# A minibinder against bacterial acylphosphatase

The target was a bacterial acylphosphatase: MKTMHAIVSGRVQGVGFRFFVENKASSLGLKGWVRNLRSGQVEVLATGKQEDLENLRHALGSGPPLSHVADLEVDWDSPPSQDSFHTRPTA

The starting minibinder was: GLTKKDEKELKELEKILKKIEKESKDPKTIAKRQLKVLKKFMKKSKGKTPEAEAFMKRYEKKLKDVIKNGDPDFDPAAFYYFAYYVASQ

All structures and binding outcomes described here came from computational prediction, and none was measured.

## The binder loop and neighbouring helix 4

The first mutant carried D73L, and its predicted outcome was a large loss of affinity. In the binder's loop, D73 had hydrogen-bonded to the side chain and backbone of target T90 and, through its own backbone, to target R18. With leucine, whose side chain cannot form hydrogen bonds, the binder could not be placed reliably.

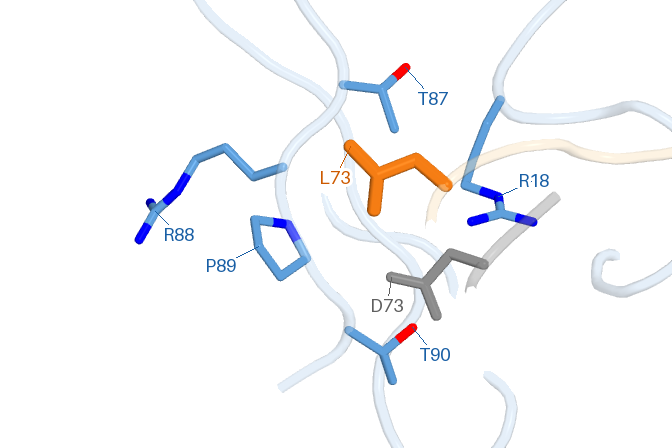
D73L near target R18 and T90, with the old side chain gray, the new one orange and target residues blue. Each close-up shows one of several predicted models, with close polar atoms joined by dashes; only those that persist from model to model count as bonds in the text.

Versus the parent sequence, the A78W mutant was probably a far weaker binder. A78, in helix 4, had rested against target F19. Tryptophan left the binding arrangement uncertain, perhaps because its large ring lacked room.

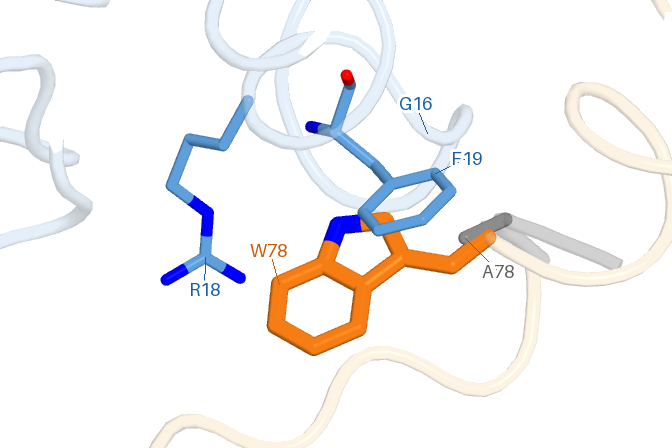
A78W beside target G16, R18 and F19.

Engineered into the parent sequence, D73E tightened predicted binding and was carried forward. Glutamate kept the aspartate's contacts, added a salt bridge to target R18 and touched target P89, while binder Y80 gained contact with target P65. The extra methylene plausibly brought the negative charge within reach of the arginine.

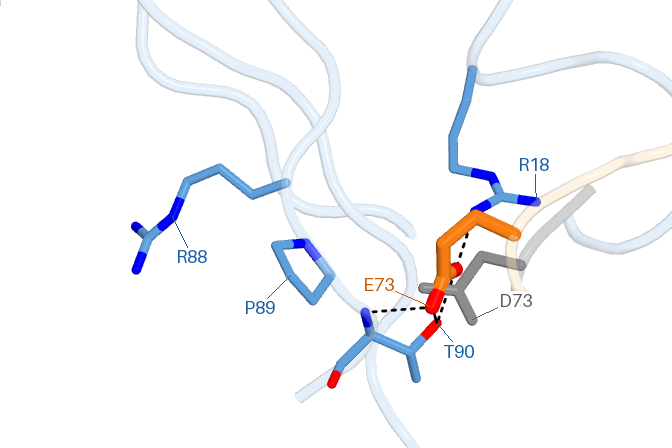
D73E with target R18, P89 and T90.

## The faces of helices 3 and 4

Introducing F82V gave essentially no shift in predicted binding, and the parent sequence stood. In helix 4, valine packed against target F19, which phenylalanine had only grazed. That gain may have been offset elsewhere, as binder K62 left target F19 and binder Y81 lost a hydrogen bond to target N23.

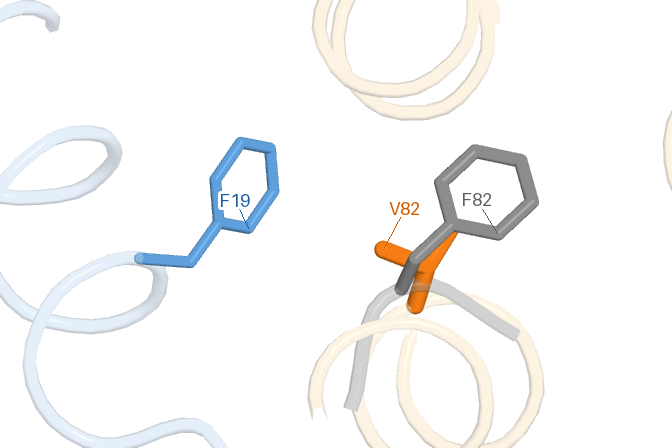
F82V beside target F19.

For F55L, in helix 3, the prediction was a large loss of affinity. Leucine lay against target F19 and N23, as phenylalanine had. The cost may have been indirect, since binder K62 lost contact with target F19 and binder Y80 with target P65.

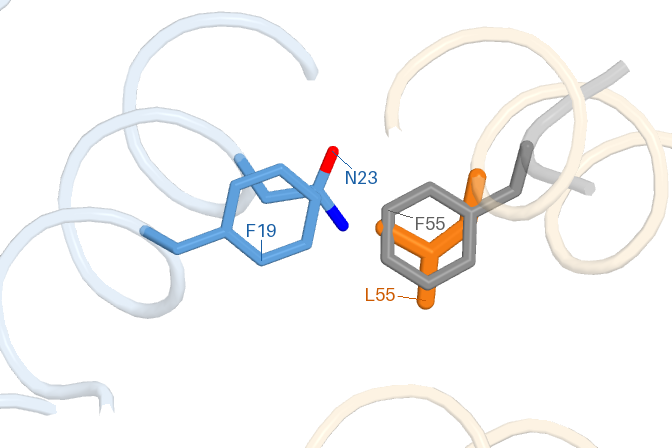
F55L with target F19 and N23.

Compared with the parent sequence, K62I+Y80R was predicted to bind much more weakly. I62 maintained helix 3's contact with target F19, but R80 in helix 4 met only target L66, where tyrosine had also covered P65. Among other shifts, binder F55 left target F19 as binder F82 engaged it. Neither substitution could be blamed separately.

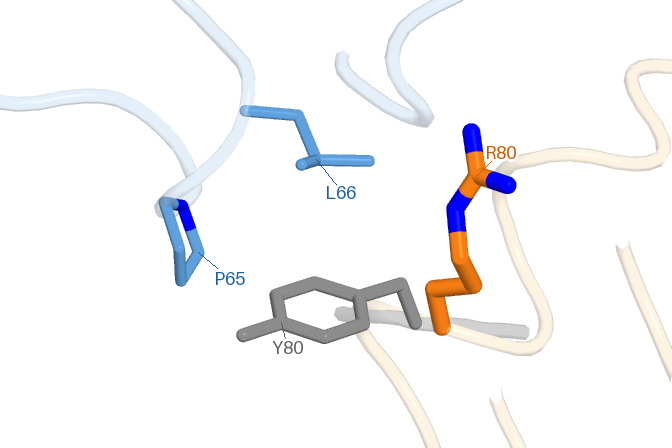
Y80R beside target P65 and L66.

Placed in the parent sequence, Y84V loosened modelled binding. This helix 4 position still touched target P65, but binder Y81 lost its hydrogen bond to target N23. Aromatic rings stack well against proline, and valine may have offered too little surface.

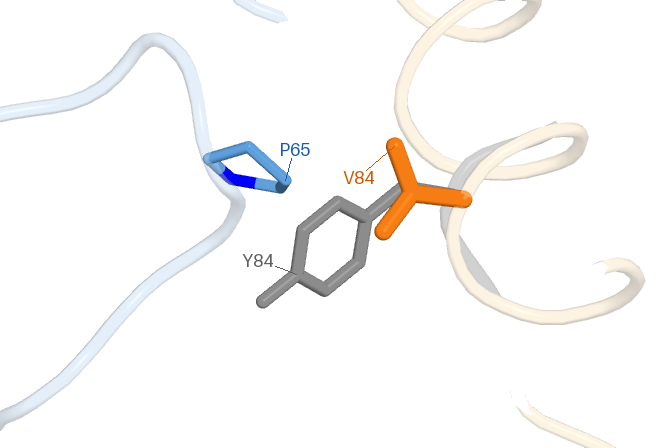
Y84V beside target P65.

Introducing Y85E improved predicted binding, and this mutant became the parent sequence. The helix 4 tyrosine had only brushed target N23, and glutamate made similarly faint contact with target K24. Attraction to the positive lysine was a plausible cause, although such sparse contacts did not establish it.

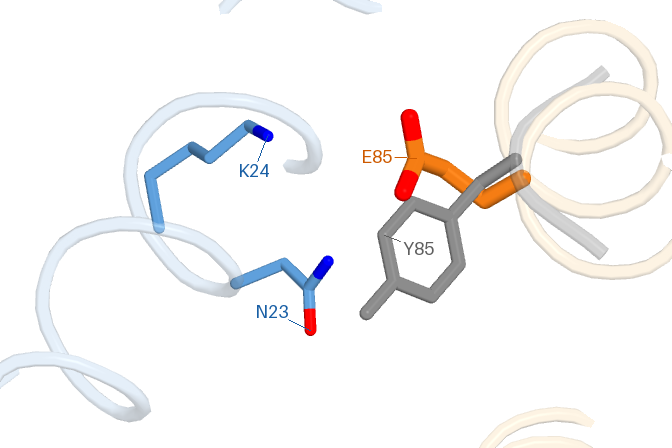
Y85E with target N23 and K24.

## Around the target's G14–G16 loop

For A77T, the computed outcome was a large loss of affinity. The helix 4 alanine had touched target V15; threonine also touched G14 and hydrogen-bonded to the target backbone from G14 to G16. However, binder D75 lost its contacts with target G14 and V15, and binder Y80 left target P65. The new hydroxyl apparently competed with a well-placed aspartate.

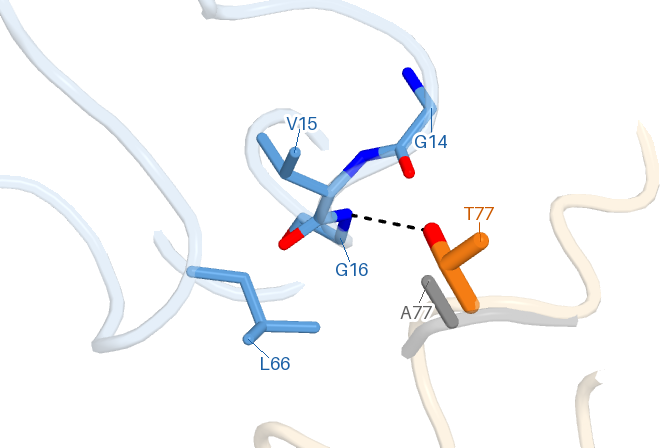
A77T with target G14, V15, G16 and L66.

Versus the parent sequence, E73Q+D75Q was probably much the weaker binder. In the binder loop, E73 had paired with target R18, and D75 had hydrogen-bonded to the backbone of target V15 and G16. With both acids replaced by neutral amides, no dependable complex emerged, suggesting that at least one carboxylate mattered.

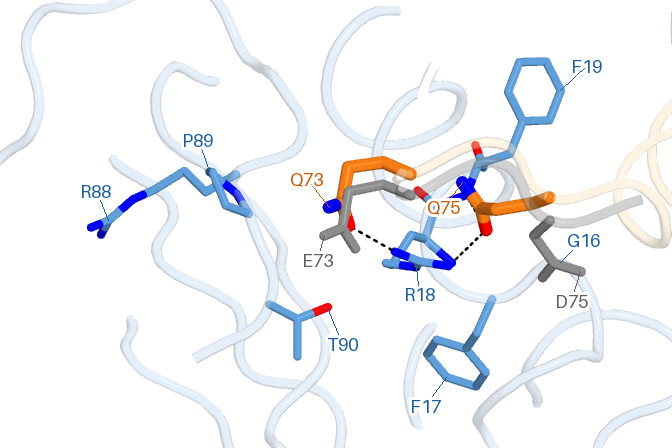
E73Q+D75Q near target G16, R18, P89 and T90.

## Around target F19 and N23

Engineered into the parent sequence, F55S greatly loosened predicted binding. Serine exchanged the ring's packing against target F19 and N23 for a hydrogen bond to N23. Binder R58 and F82 gained contact with target F19, but, as with F55L, binder K62 and Y80 lost their respective contacts with target F19 and P65.

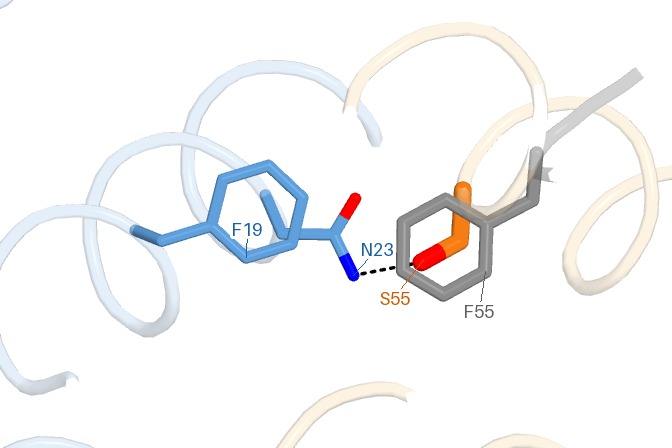
F55S with target F19 and N23.

Introducing F55V+F82V brought a large improvement in predicted binding, and both substitutions were kept. V55 retained contact with target N23 but left F19, which V82 now engaged. Binder K62 also left target F19, while binder R58 settled against both target residues and hydrogen-bonded to N23. F82V had been neutral in an earlier parent sequence and F55V was never tried alone, so the gain could have reflected either V55 or joint repacking by the two compact side chains.

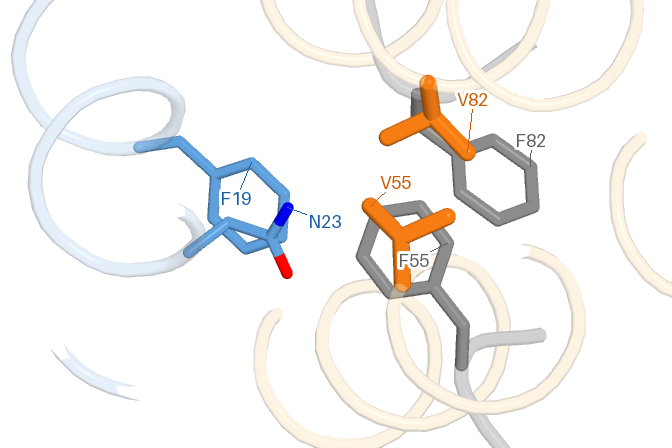
F55V+F82V with target F19 and N23.

For V55Q+Y81E, the predicted result was a steep loss of affinity. Q55 still touched target N23. In helix 4, E81 kept the tyrosine's contacts with target F20, P64 and P65 but lost F19 and the hydrogen bond to N23. A charge probably suited this nonpolar patch poorly, though the two substitutions were not separated.

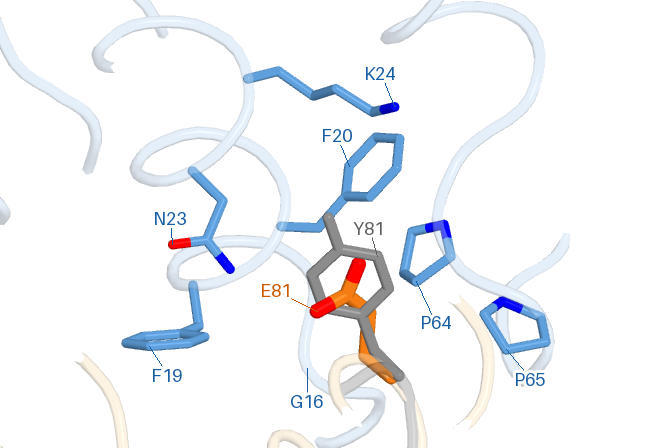
Y81E among target F19, F20, N23, P64 and P65.

Against the parent sequence, the A78Y mutant was probably the weaker binder. Tyrosine reached target G16 as well as F19, and binder K62 gained contacts, including a salt bridge to target E22. Yet binder R58 lost its packing against target N23, and binder Y81 against target P65. As with tryptophan, the bulk may have disturbed a close fit.

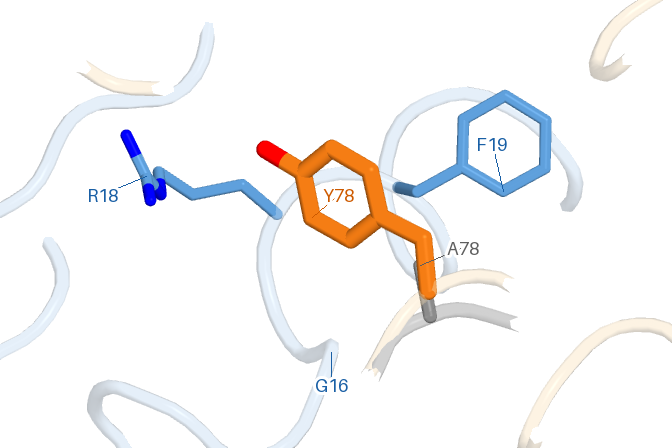
A78Y beside target G16, R18 and F19.

## The target's loops and the residues facing them

Built into the parent sequence, D75H sharply loosened modelled binding. Histidine stayed against target G14 but lost the hydrogen bonds to the backbone of V15 and G16. Consecutive backbone NH groups often cradle an anion, a role that histidine was unlikely to fill.

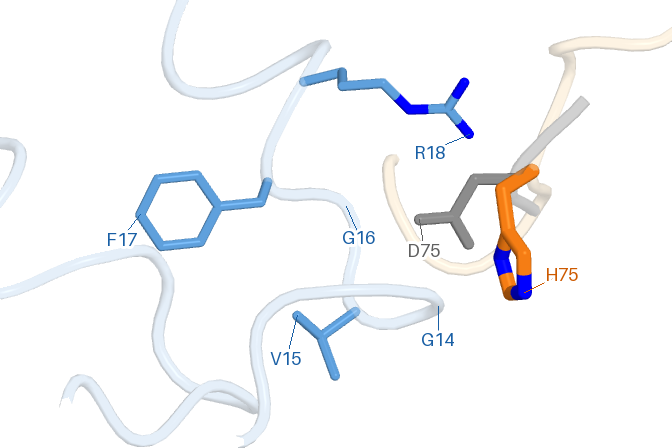
D75H with target G14, V15 and G16.

Introducing Y81R produced a large decline in predicted binding. Arginine hydrogen-bonded to the backbone of target V15 and P65 and touched L66, but abandoned F19, F20, N23 and P64. Binder Y80 also left target P65, and binder E85 lost a salt bridge to target K24. The new polar contacts seemed a poor replacement for aromatic packing.

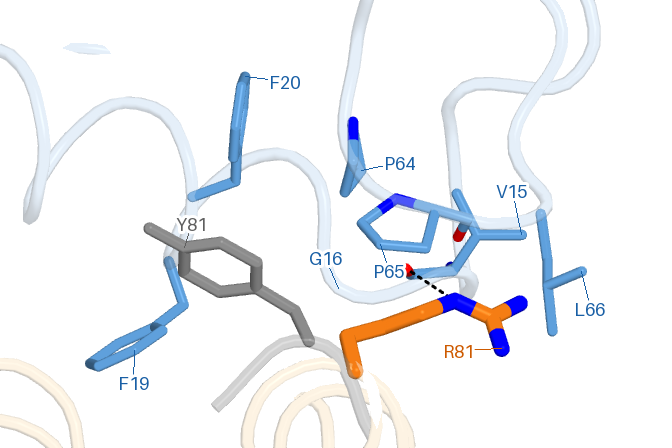
Y81R among target V15, F19, F20, P65 and L66.

For E73F+A77R, the prediction was a heavy loss of affinity. F73 kept its backbone hydrogen bond to target R18 and still touched T90, but lost the salt bridge, the P89 contact and the hydrogen bonds to T90. R77 reached target L66 in addition to V15. Either the missing acid or the added bulk at position 77 could have been responsible.

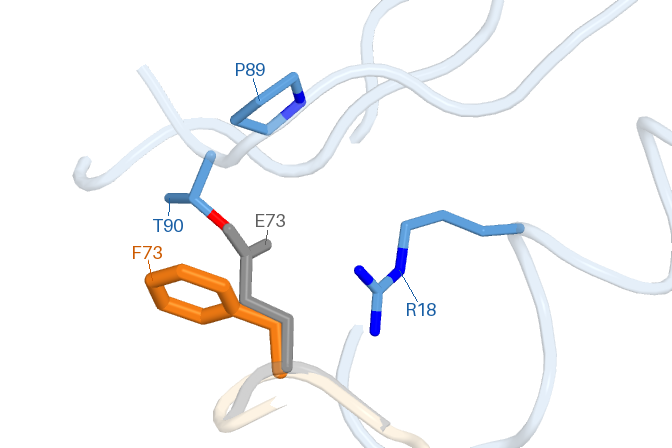
E73F with target R18, P89 and T90.

## The interface as a whole

The best design combined F55V+D73E+F82V+Y85E and was predicted to bind far better than the starting minibinder: GLTKKDEKELKELEKILKKIEKESKDPKTIAKRQLKVLKKFMKKSKGKTPEAEAVMKRYEKKLKDVIKNGDPEFDPAAFYYVAYEVASQ

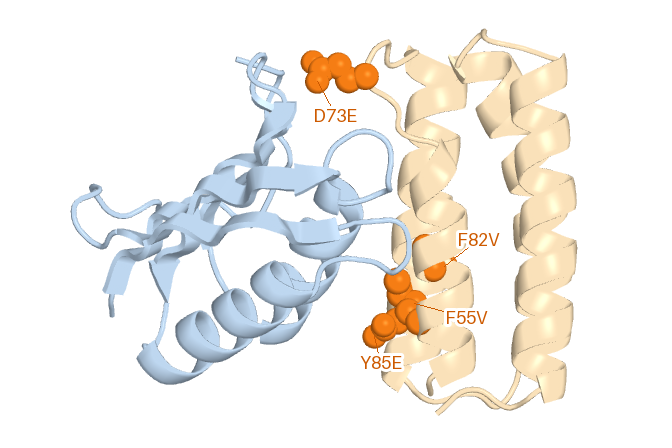
The final complex, with the target pale blue, the binder pale orange and side chains that differ from the start as orange spheres.

The predictions favored an acidic binder loop, with glutamate at position 73 reaching target R18 and T90, and aspartate at 75 meeting the backbone of target V15 and G16. A further glutamate at binder position 85 complemented target K24.

Along helix 4, they favored alanines at 77 and 78, close against target V15 and F19, and tyrosines at 80, 81 and 84 over the nonpolar surface formed by target F19, F20 and P64–L66. Valines at binder positions 55 and 82 worked well together, with binder R58 and Y59 completing the packing around target F19 and N23.

The changes to avoid, on these predictions, were removing the loop's acids, enlarging the two alanines, replacing Y81 with a charged residue or Y84 with valine, and placing leucine or serine at 55. New hydrogen bonds were no guarantee of better predicted binding when they came at the expense of existing contacts.